Q: The target is a GCN5-related N-acetyltransferase from Cyanophyceae, paired with an 80-residue minibinder.

Target sequence: MCLPEEFLKLRRVNEQDCEILWNWVNDPAVRSSSFFSDLISWEEHVKWFINKLDLINCYYFIALNNHDKPIGQIRFDVNSQLQAEVDISIDIQERGKGYASHLIKLSVEHLFAHTLVKSINAFIKSDNQASIKSFQKAGFRYIGIEKIREKYFALHYIAVKNNE

Starting binder: EKEDEVKITKREHKVLKKVIKKYQGFQALVHLNEDNVLIGEDYIKNTIKYMETFLDSGELTDEKDIKALKSIIKKVKKLQ

Modelled complex:
């Protein structure tokens, strides 16, 4: 019996991942938990993806299980104030196995160890209980409500380096 | 804890991007923005070493790129 949620590996996203990431981002659950819920065309995704791969302050990872099967993605966009914003999604076939919180913990540890990033910020829709629980289990703290792009309200969760 | 800021030109940014892509360890020491680079206070010497290693590697062949890397090294050495 395999216990896939006990062991995850990270690798950097590369050009070969464009299609799997497009399929993940267009999963209905992912769309409904996003602030912009319309389906994303292949052409829009490719343009966005090429841009993201070129950004040196974008840390974009594929999560692999014990059998080297891609099970999800996590991405950190880091600003000039050393604050990262995190986006995560898990393949629909792999949900409910504890992967989300494990991936968050693993990748946060990696980011703090390998960059100057001081804080990691998650902005979550109030009705996205799965994401809220995953970030809470990964040790993120709730710090309030944030208005996103002058339109949307998000629950703001944070992890701080060294947690002084 | 503080980062040191070094103002950079567009050409210097281009060259630092190459150093970051070449050396994963360098990426851990710095944060490259469009018009500056932030360097962790304790990492100045290691930052210089990576840039000098890249310069000595011979991978830069464009004289303007070589001058830009030398300029950044000089700027960072002034932080010591």
């Amino acid at each position: 019996m395999c216990l896939p949620e006990e062991f995850l590996k990270l690798r950097r996203v590369n050009e070969q991942d464009c299609e799997i990431l497009w399929n993940w981002v267009n999963d209905p659950a992912v769309r409904s938990s996003s602030f912009f819920s319309d389906l994303i065309s292949w052409e829009e995704h490719v343009k966005w993806f090429i841009n993201k791969l070129d950004l040196i302050n974008c840390y974009y990872f594929i999560a692999l299980n014990n059998h080297d099967k891609p099970i999800g993605q996590i991405r950190f966009d880091v600003n000039s104030q050393l604050q990262a914003e995190v986006d995560i999604s898990i393949d629909i076939q792999e949900r409910g196995k504890g992967y989300a919180s494990h991936l968050i913990k693993l990748s946060v540890e990696h980011l703090f160890a390998h960059t100057l990033v001081k804080s990691i910020n998650a902005f979550i829709k109030s009705d996205n209980q799965a994401s809220i629980k995953s970030f809470q289990k990964a040790g993120f703290r709730y710090i309030g409500i944030e208005k996103i792009r002058e339109k949307y309200f998000a629950l703001h969760y944070i992890a701080v380096k060294n947690n002084e | 804890e503080k980062e040191d800021e070094v103002k950079i030109t567009k050409r210097e940014h281009k060259v630092l991007k190459k150093v970051i892509k070449k050396y994963q360890g360098f990426q851990a020491l710095v944060h490259l923005n469009e018009d500056n680079v932030l360097i962790g206070e304790d990492y100045i010497k290691n930052t210089i070493k990576y840039m000098e290693t890249f310069l000595d590697s011979g991978e830069l062949t464009d004289e303007k790129d070589i001058k830009a890397l030398k300029s950044i090294i000089k700027k960072v050495k002034k932080l010591q």

Where do they meet?

A: The site includes the target's hydrophobic I56, L82 and L116, polar N57, N79 and S80, and charged R12, D54 and K118. All structures and binding effects here are computed, not measured, and may be mistaken.

Q: Does the binder swap L38V impair binding?

A: Yes, predicted binding is severely impaired. L38, on the third strand, rests against target L82; with valine, no reliable pose emerges. The shorter side chain may not reach. The starting design remains the baseline, our best so far.

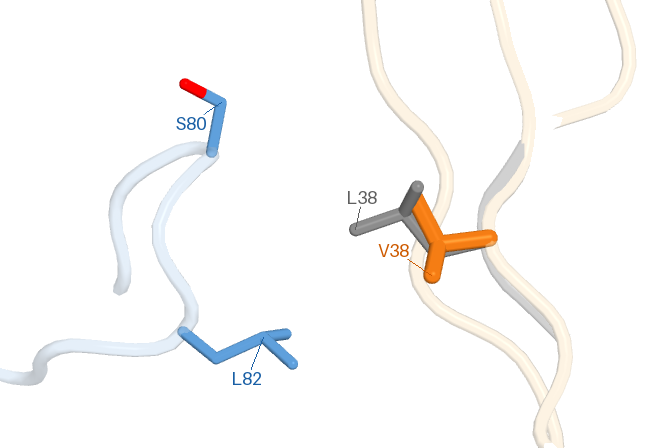
L38V overlaid on the earlier pose near target S80 and L82, with old side chains gray, new ones orange and target residues blue. Throughout, dashed lines are the polar contacts of just the one model drawn; the discussion ignores those that don't recur across predictions.

Q: Is the Q27R, L29M variant a poorer binder than the baseline?

A: No, it is predicted to be better, and both second-helix swaps stay. Like glutamine, R27 hydrogen-bonds to the target's I56 backbone and lies against its Y59, though it brings positive charge near target R12. Position 29 still only grazes target L116. These contacts don't explain the gain.

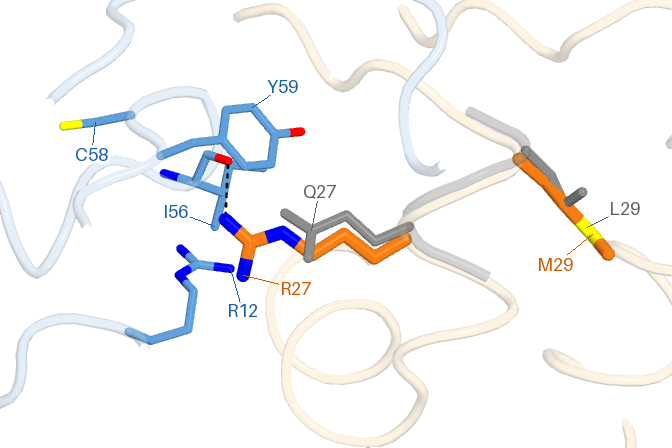
Q27R and L29M with target R12, I56 and Y59.

Q: Would A28N with V30D hurt how the binder sticks?

A: Yes, it's predicted to hurt badly, leaving no dependable pose. A28 sits against target H114, and second-strand V30 brushes target L116. Crowding at 28 or charge beside leucine could be responsible.

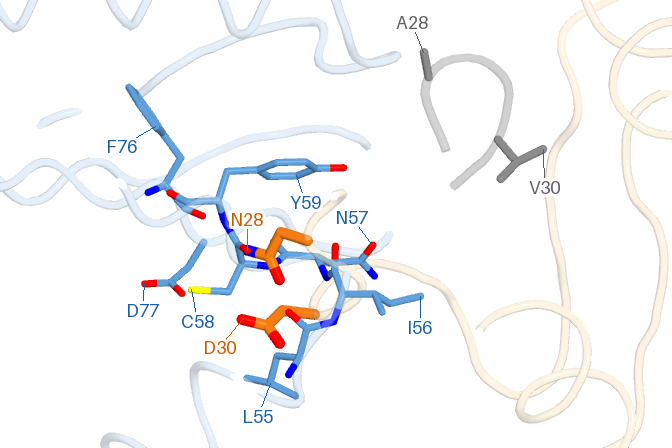
A28N and V30D overlaid near target I56, N57 and Y59.

Q: Do E3S, A28Y and L32A together impair binding?

A: Yes, modelled binding falls sharply, and the pose is uncertain. E3 contacts target L82 and forms a salt bridge with target K118, while L32 leans on target I56. Shortening either could cost those interactions, and tyrosine may crowd target H114.

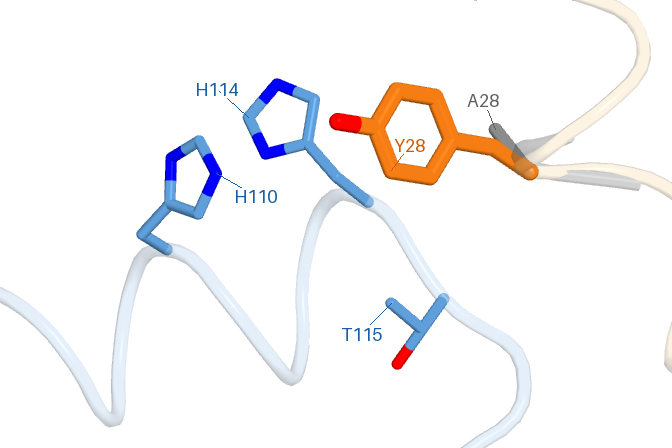
A28Y overlaid near target H114 and T115.

Q: Is the K17R, L32Q variant a poorer binder?

A: Yes, far poorer in the prediction, with no convincing placement. First-helix K17 pairs with target D54 and, like L32, touches target I56. Arginine keeps the charge, so I suspect the loss of hydrophobic leucine, though neither swap is isolated.

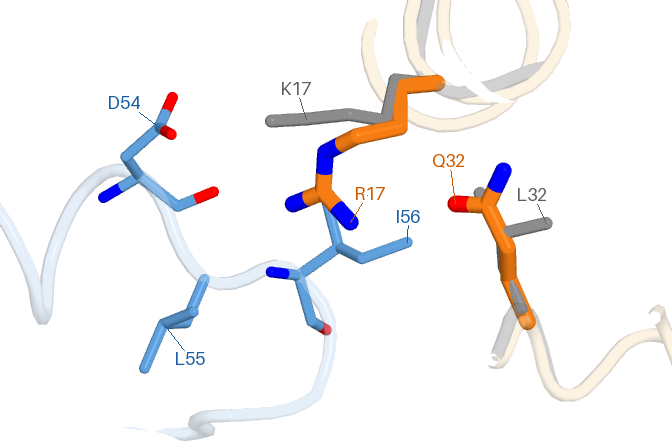
K17R and L32Q overlaid near target D54 and I56.

Q: Would R27G hurt the binder's hold?

A: Yes, it's expected to hurt greatly, and no clear pose remains. Glycine removes the side chain lying against target Y59 and may also loosen the binder's second helix.

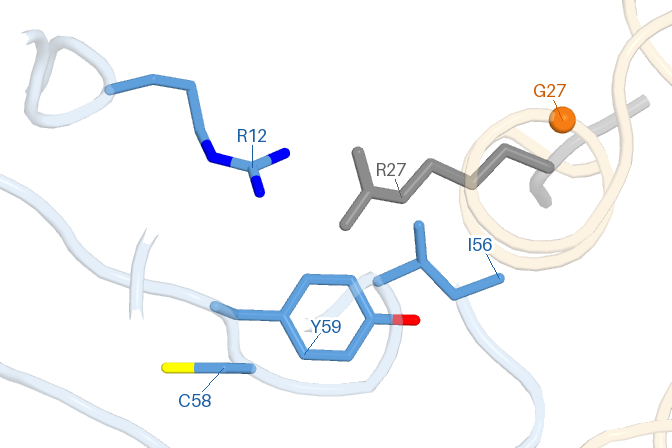
R27G with target R12, I56 and Y59.

Q: Do E1D, V30L and N33L impair binding?

A: Yes, predicted binding drops steeply, without a trustworthy pose. E1 and V30 only skim the target, whereas loop residue N33 sits against target S80. Leucine may suit that polar neighbor poorly, but this round can't separate the swaps.

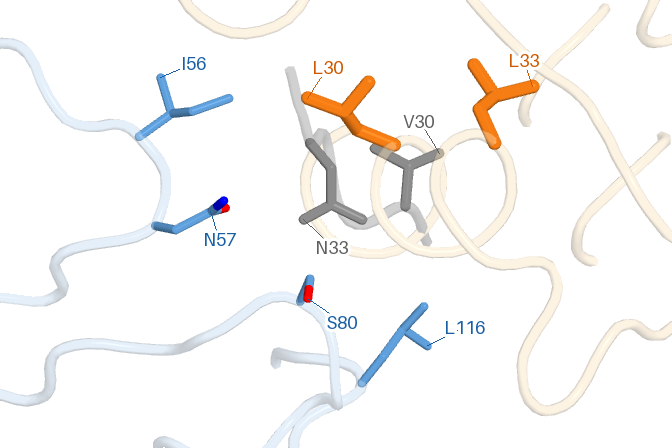
N33L and V30L overlaid near target N57, S80 and L116.

Q: Is the R27P, V30L variant a poorer binder?

A: Yes, it is computed to be poorer. Position 27 loses its hold on the target's I56 backbone and Y59, while L30 makes only glancing contact. A28 leaves target H114, E3 shifts from target L82 to L116, and K21 gains packing against target D54 and I56. Proline may distort the helix and shift the binder.

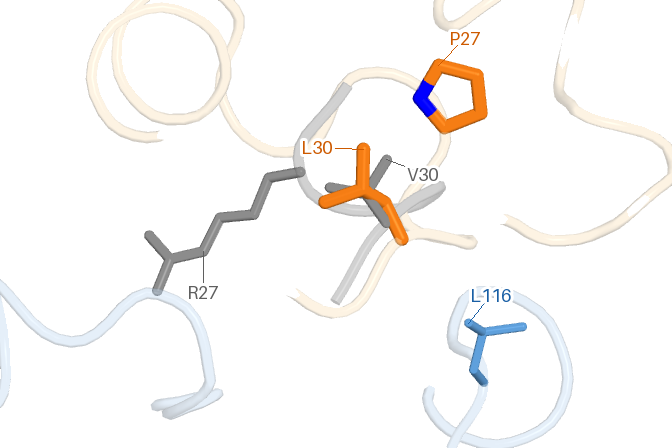
R27P and V30L near target L116, with the old binder overlaid on the new pose.

Q: Would A28G with H31N hurt how it sticks?

A: Yes, it should hurt considerably; the pose is unresolved. Second-strand H31 nestles among target N57, V78 and L82 and hydrogen-bonds to the target's N79 backbone. Shrinking it along with A28, which meets target H114, may remove too much packing from this baseline.

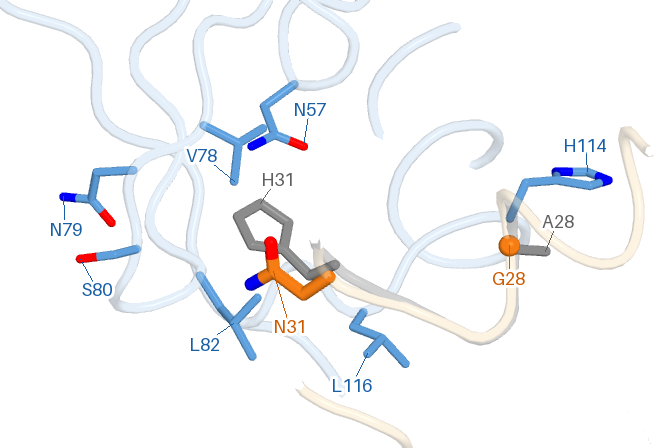
H31N and A28G overlaid near target N79, L82 and H114.

Q: Does E1M impair binding?

A: No, it improves predicted binding and joins the baseline. Either residue at this chain end just brushes target K118, so the contacts offer no explanation.

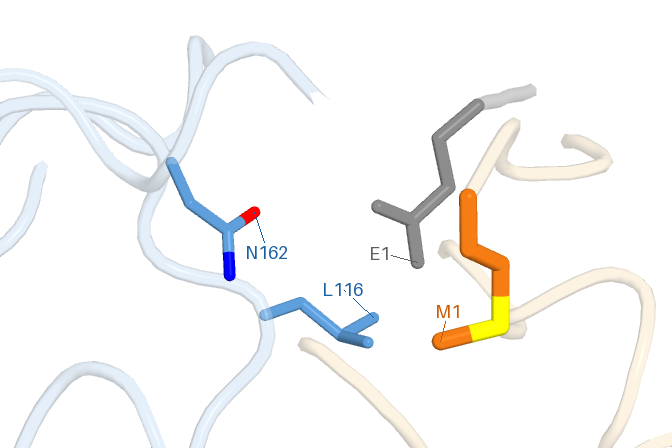
E1M with target L116 and N162.

Q: Is the H31N, G40L variant a poorer binder?

A: Yes, much poorer as modelled, with no settled pose. Third-strand G40 lightly touches target L116, and leucine may not fit there. Losing H31's packing could also contribute.

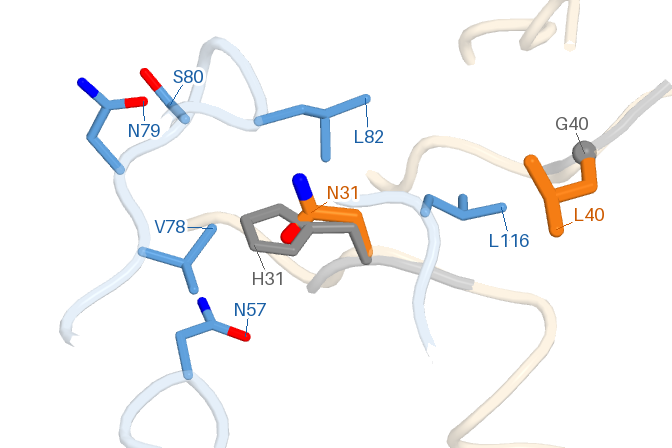
H31N and G40L overlaid near target N79, L82 and L116.

Q: Would Q24D with A28G hurt its grip?

A: No, it should help, actually, and both carry forward. Q24, on the second helix, hardly reaches target R12, but negatively charged D24 forms a salt bridge with it. G28 has only faint contact with target H114, T115 and L116, while R27 gains a hydrogen bond to the target's C58 backbone. The charge pair is a plausible contributor, though the swaps come together.

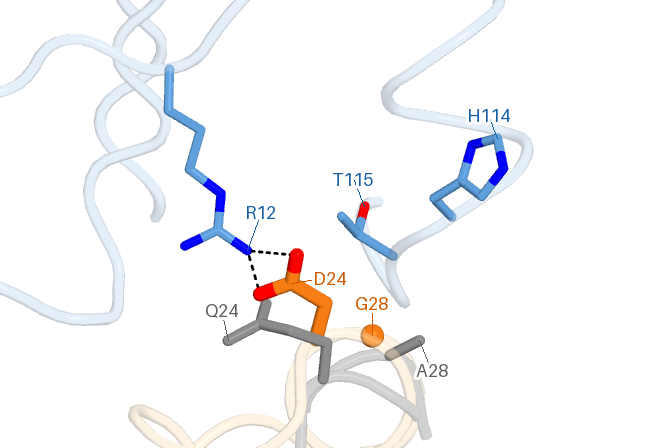
A28G and Q24D with target R12, H114 and T115.

Q: Do E3V, V19A and H31N impair binding?

A: No, predicted binding improves, and all three stay. On the first strand, V3 gives up the salt bridge to target K118 but meets both target L82 and L116, a hydrophobic match. Position 19 has no consistent contact either way. N31 keeps the target's N79 backbone and L82 but releases its N57 and V78. Meanwhile, N33 gains a hydrogen bond to target N57, and R27 one to the target's L55 backbone.

The baseline now holds G28 and N31, a pair that fares badly in an earlier round, so their effect seems to depend on the surrounding sequence.

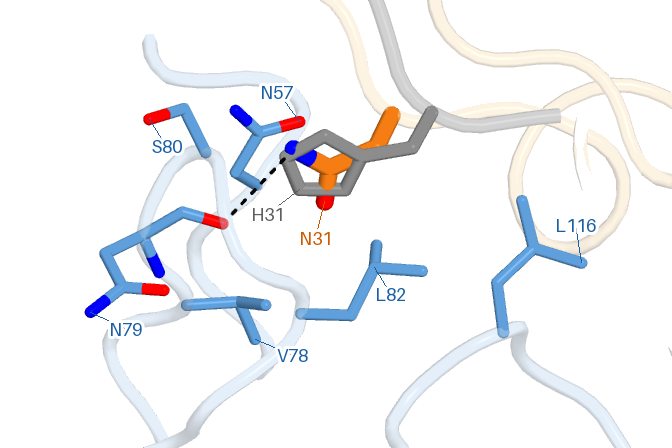
H31N with target N57, N79 and L82.

Q: Is the M1F, D24G variant a poorer binder?

A: Yes, it is predicted to be far poorer and lacks a reliable pose. M1 only grazes target L116 and K118, while glycine cannot keep D24's salt bridge to target R12. That loss is the likelier cause, though phenylalanine may share the blame.

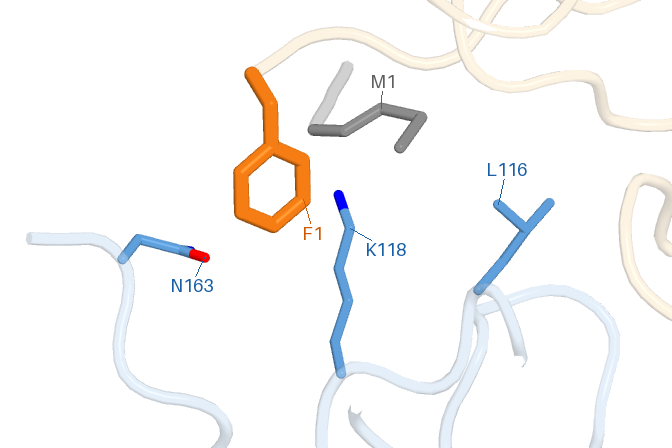
M1F overlaid near target L116 and K118.

Q: Would V30M hurt how it sticks?

A: No, the prediction shows no real effect, so V30 stays. Methionine skims target Y59 and L116 as valine does, and brushes target N57, against which N31 now packs. A position this lightly engaged may have room for a flexible side chain.

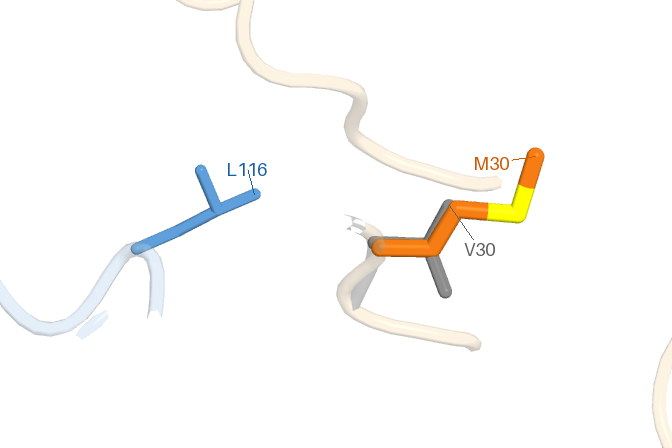
V30M with target L116.

Q: Does G28S impair binding?

A: Yes, computed binding is impaired. Serine keeps faint contact with target H114, T115 and L116 but not Y59, and V3 loses its packing against target L116. Even a small side chain may nudge this arrangement apart.

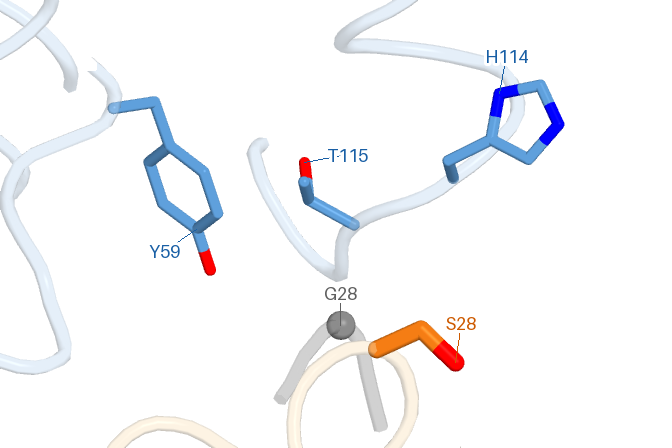
G28S with target Y59, H114 and T115.

Q: Is the V3W variant a poorer binder?

A: Yes, it is expected to be much poorer, with no credible pose. Valine fits against target L82 and L116, where tryptophan is probably too bulky.

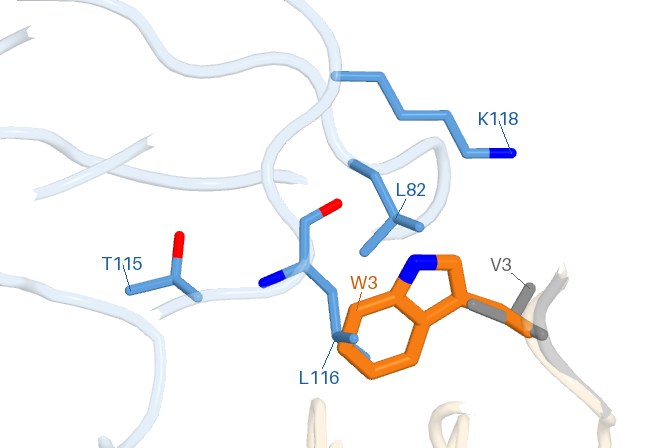
V3W overlaid near target L82, L116 and K118.

Q: Which design comes out best overall?

A: The one carrying E1M, E3V, V19A, Q24D, Q27R, A28G, L29M and H31N. It is predicted to bind far better than the start, with a confidently modelled interface.

Final binder: MKVDEVKITKREHKVLKKAIKKYDGFRGMVNLNEDNVLIGEDYIKNTIKYMETFLDSGELTDEKDIKALKSIIKKVKKLQ

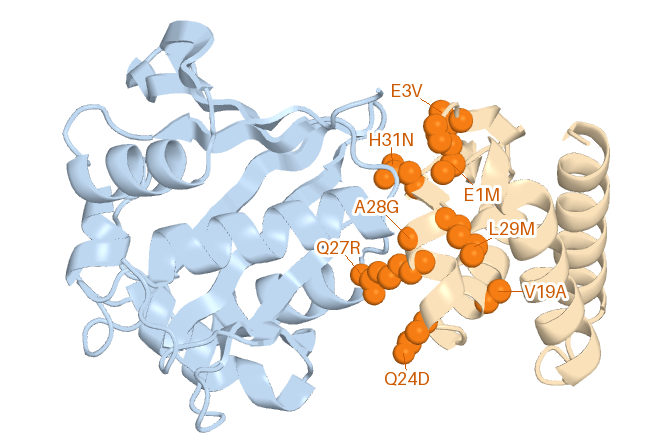
The final complex, with the target pale blue, the binder pale orange and side chains that differ from the start as orange spheres.

Q: What does this target want from a binder?

A: The predictions favor hydrophobic packing: binder I20 and L32 against target I56, V3 and L38 against target L82, and V3 and Y43 against target L116. Complementary charges accompany it, with K17 and K21 at target D54 and D24 at target R12. Hydrogen bonds link R27 to the target's L55, I56 and C58 backbone, N31 to its N79 backbone, and N33 and the L32 backbone to its N57.

They also favor a tiny residue at binder position 28. They disfavor shortening L38, great bulk at 3, and glycine or proline at 27. Replacing L32 or removing D24's charge looks risky too, though that evidence comes only from combined swaps.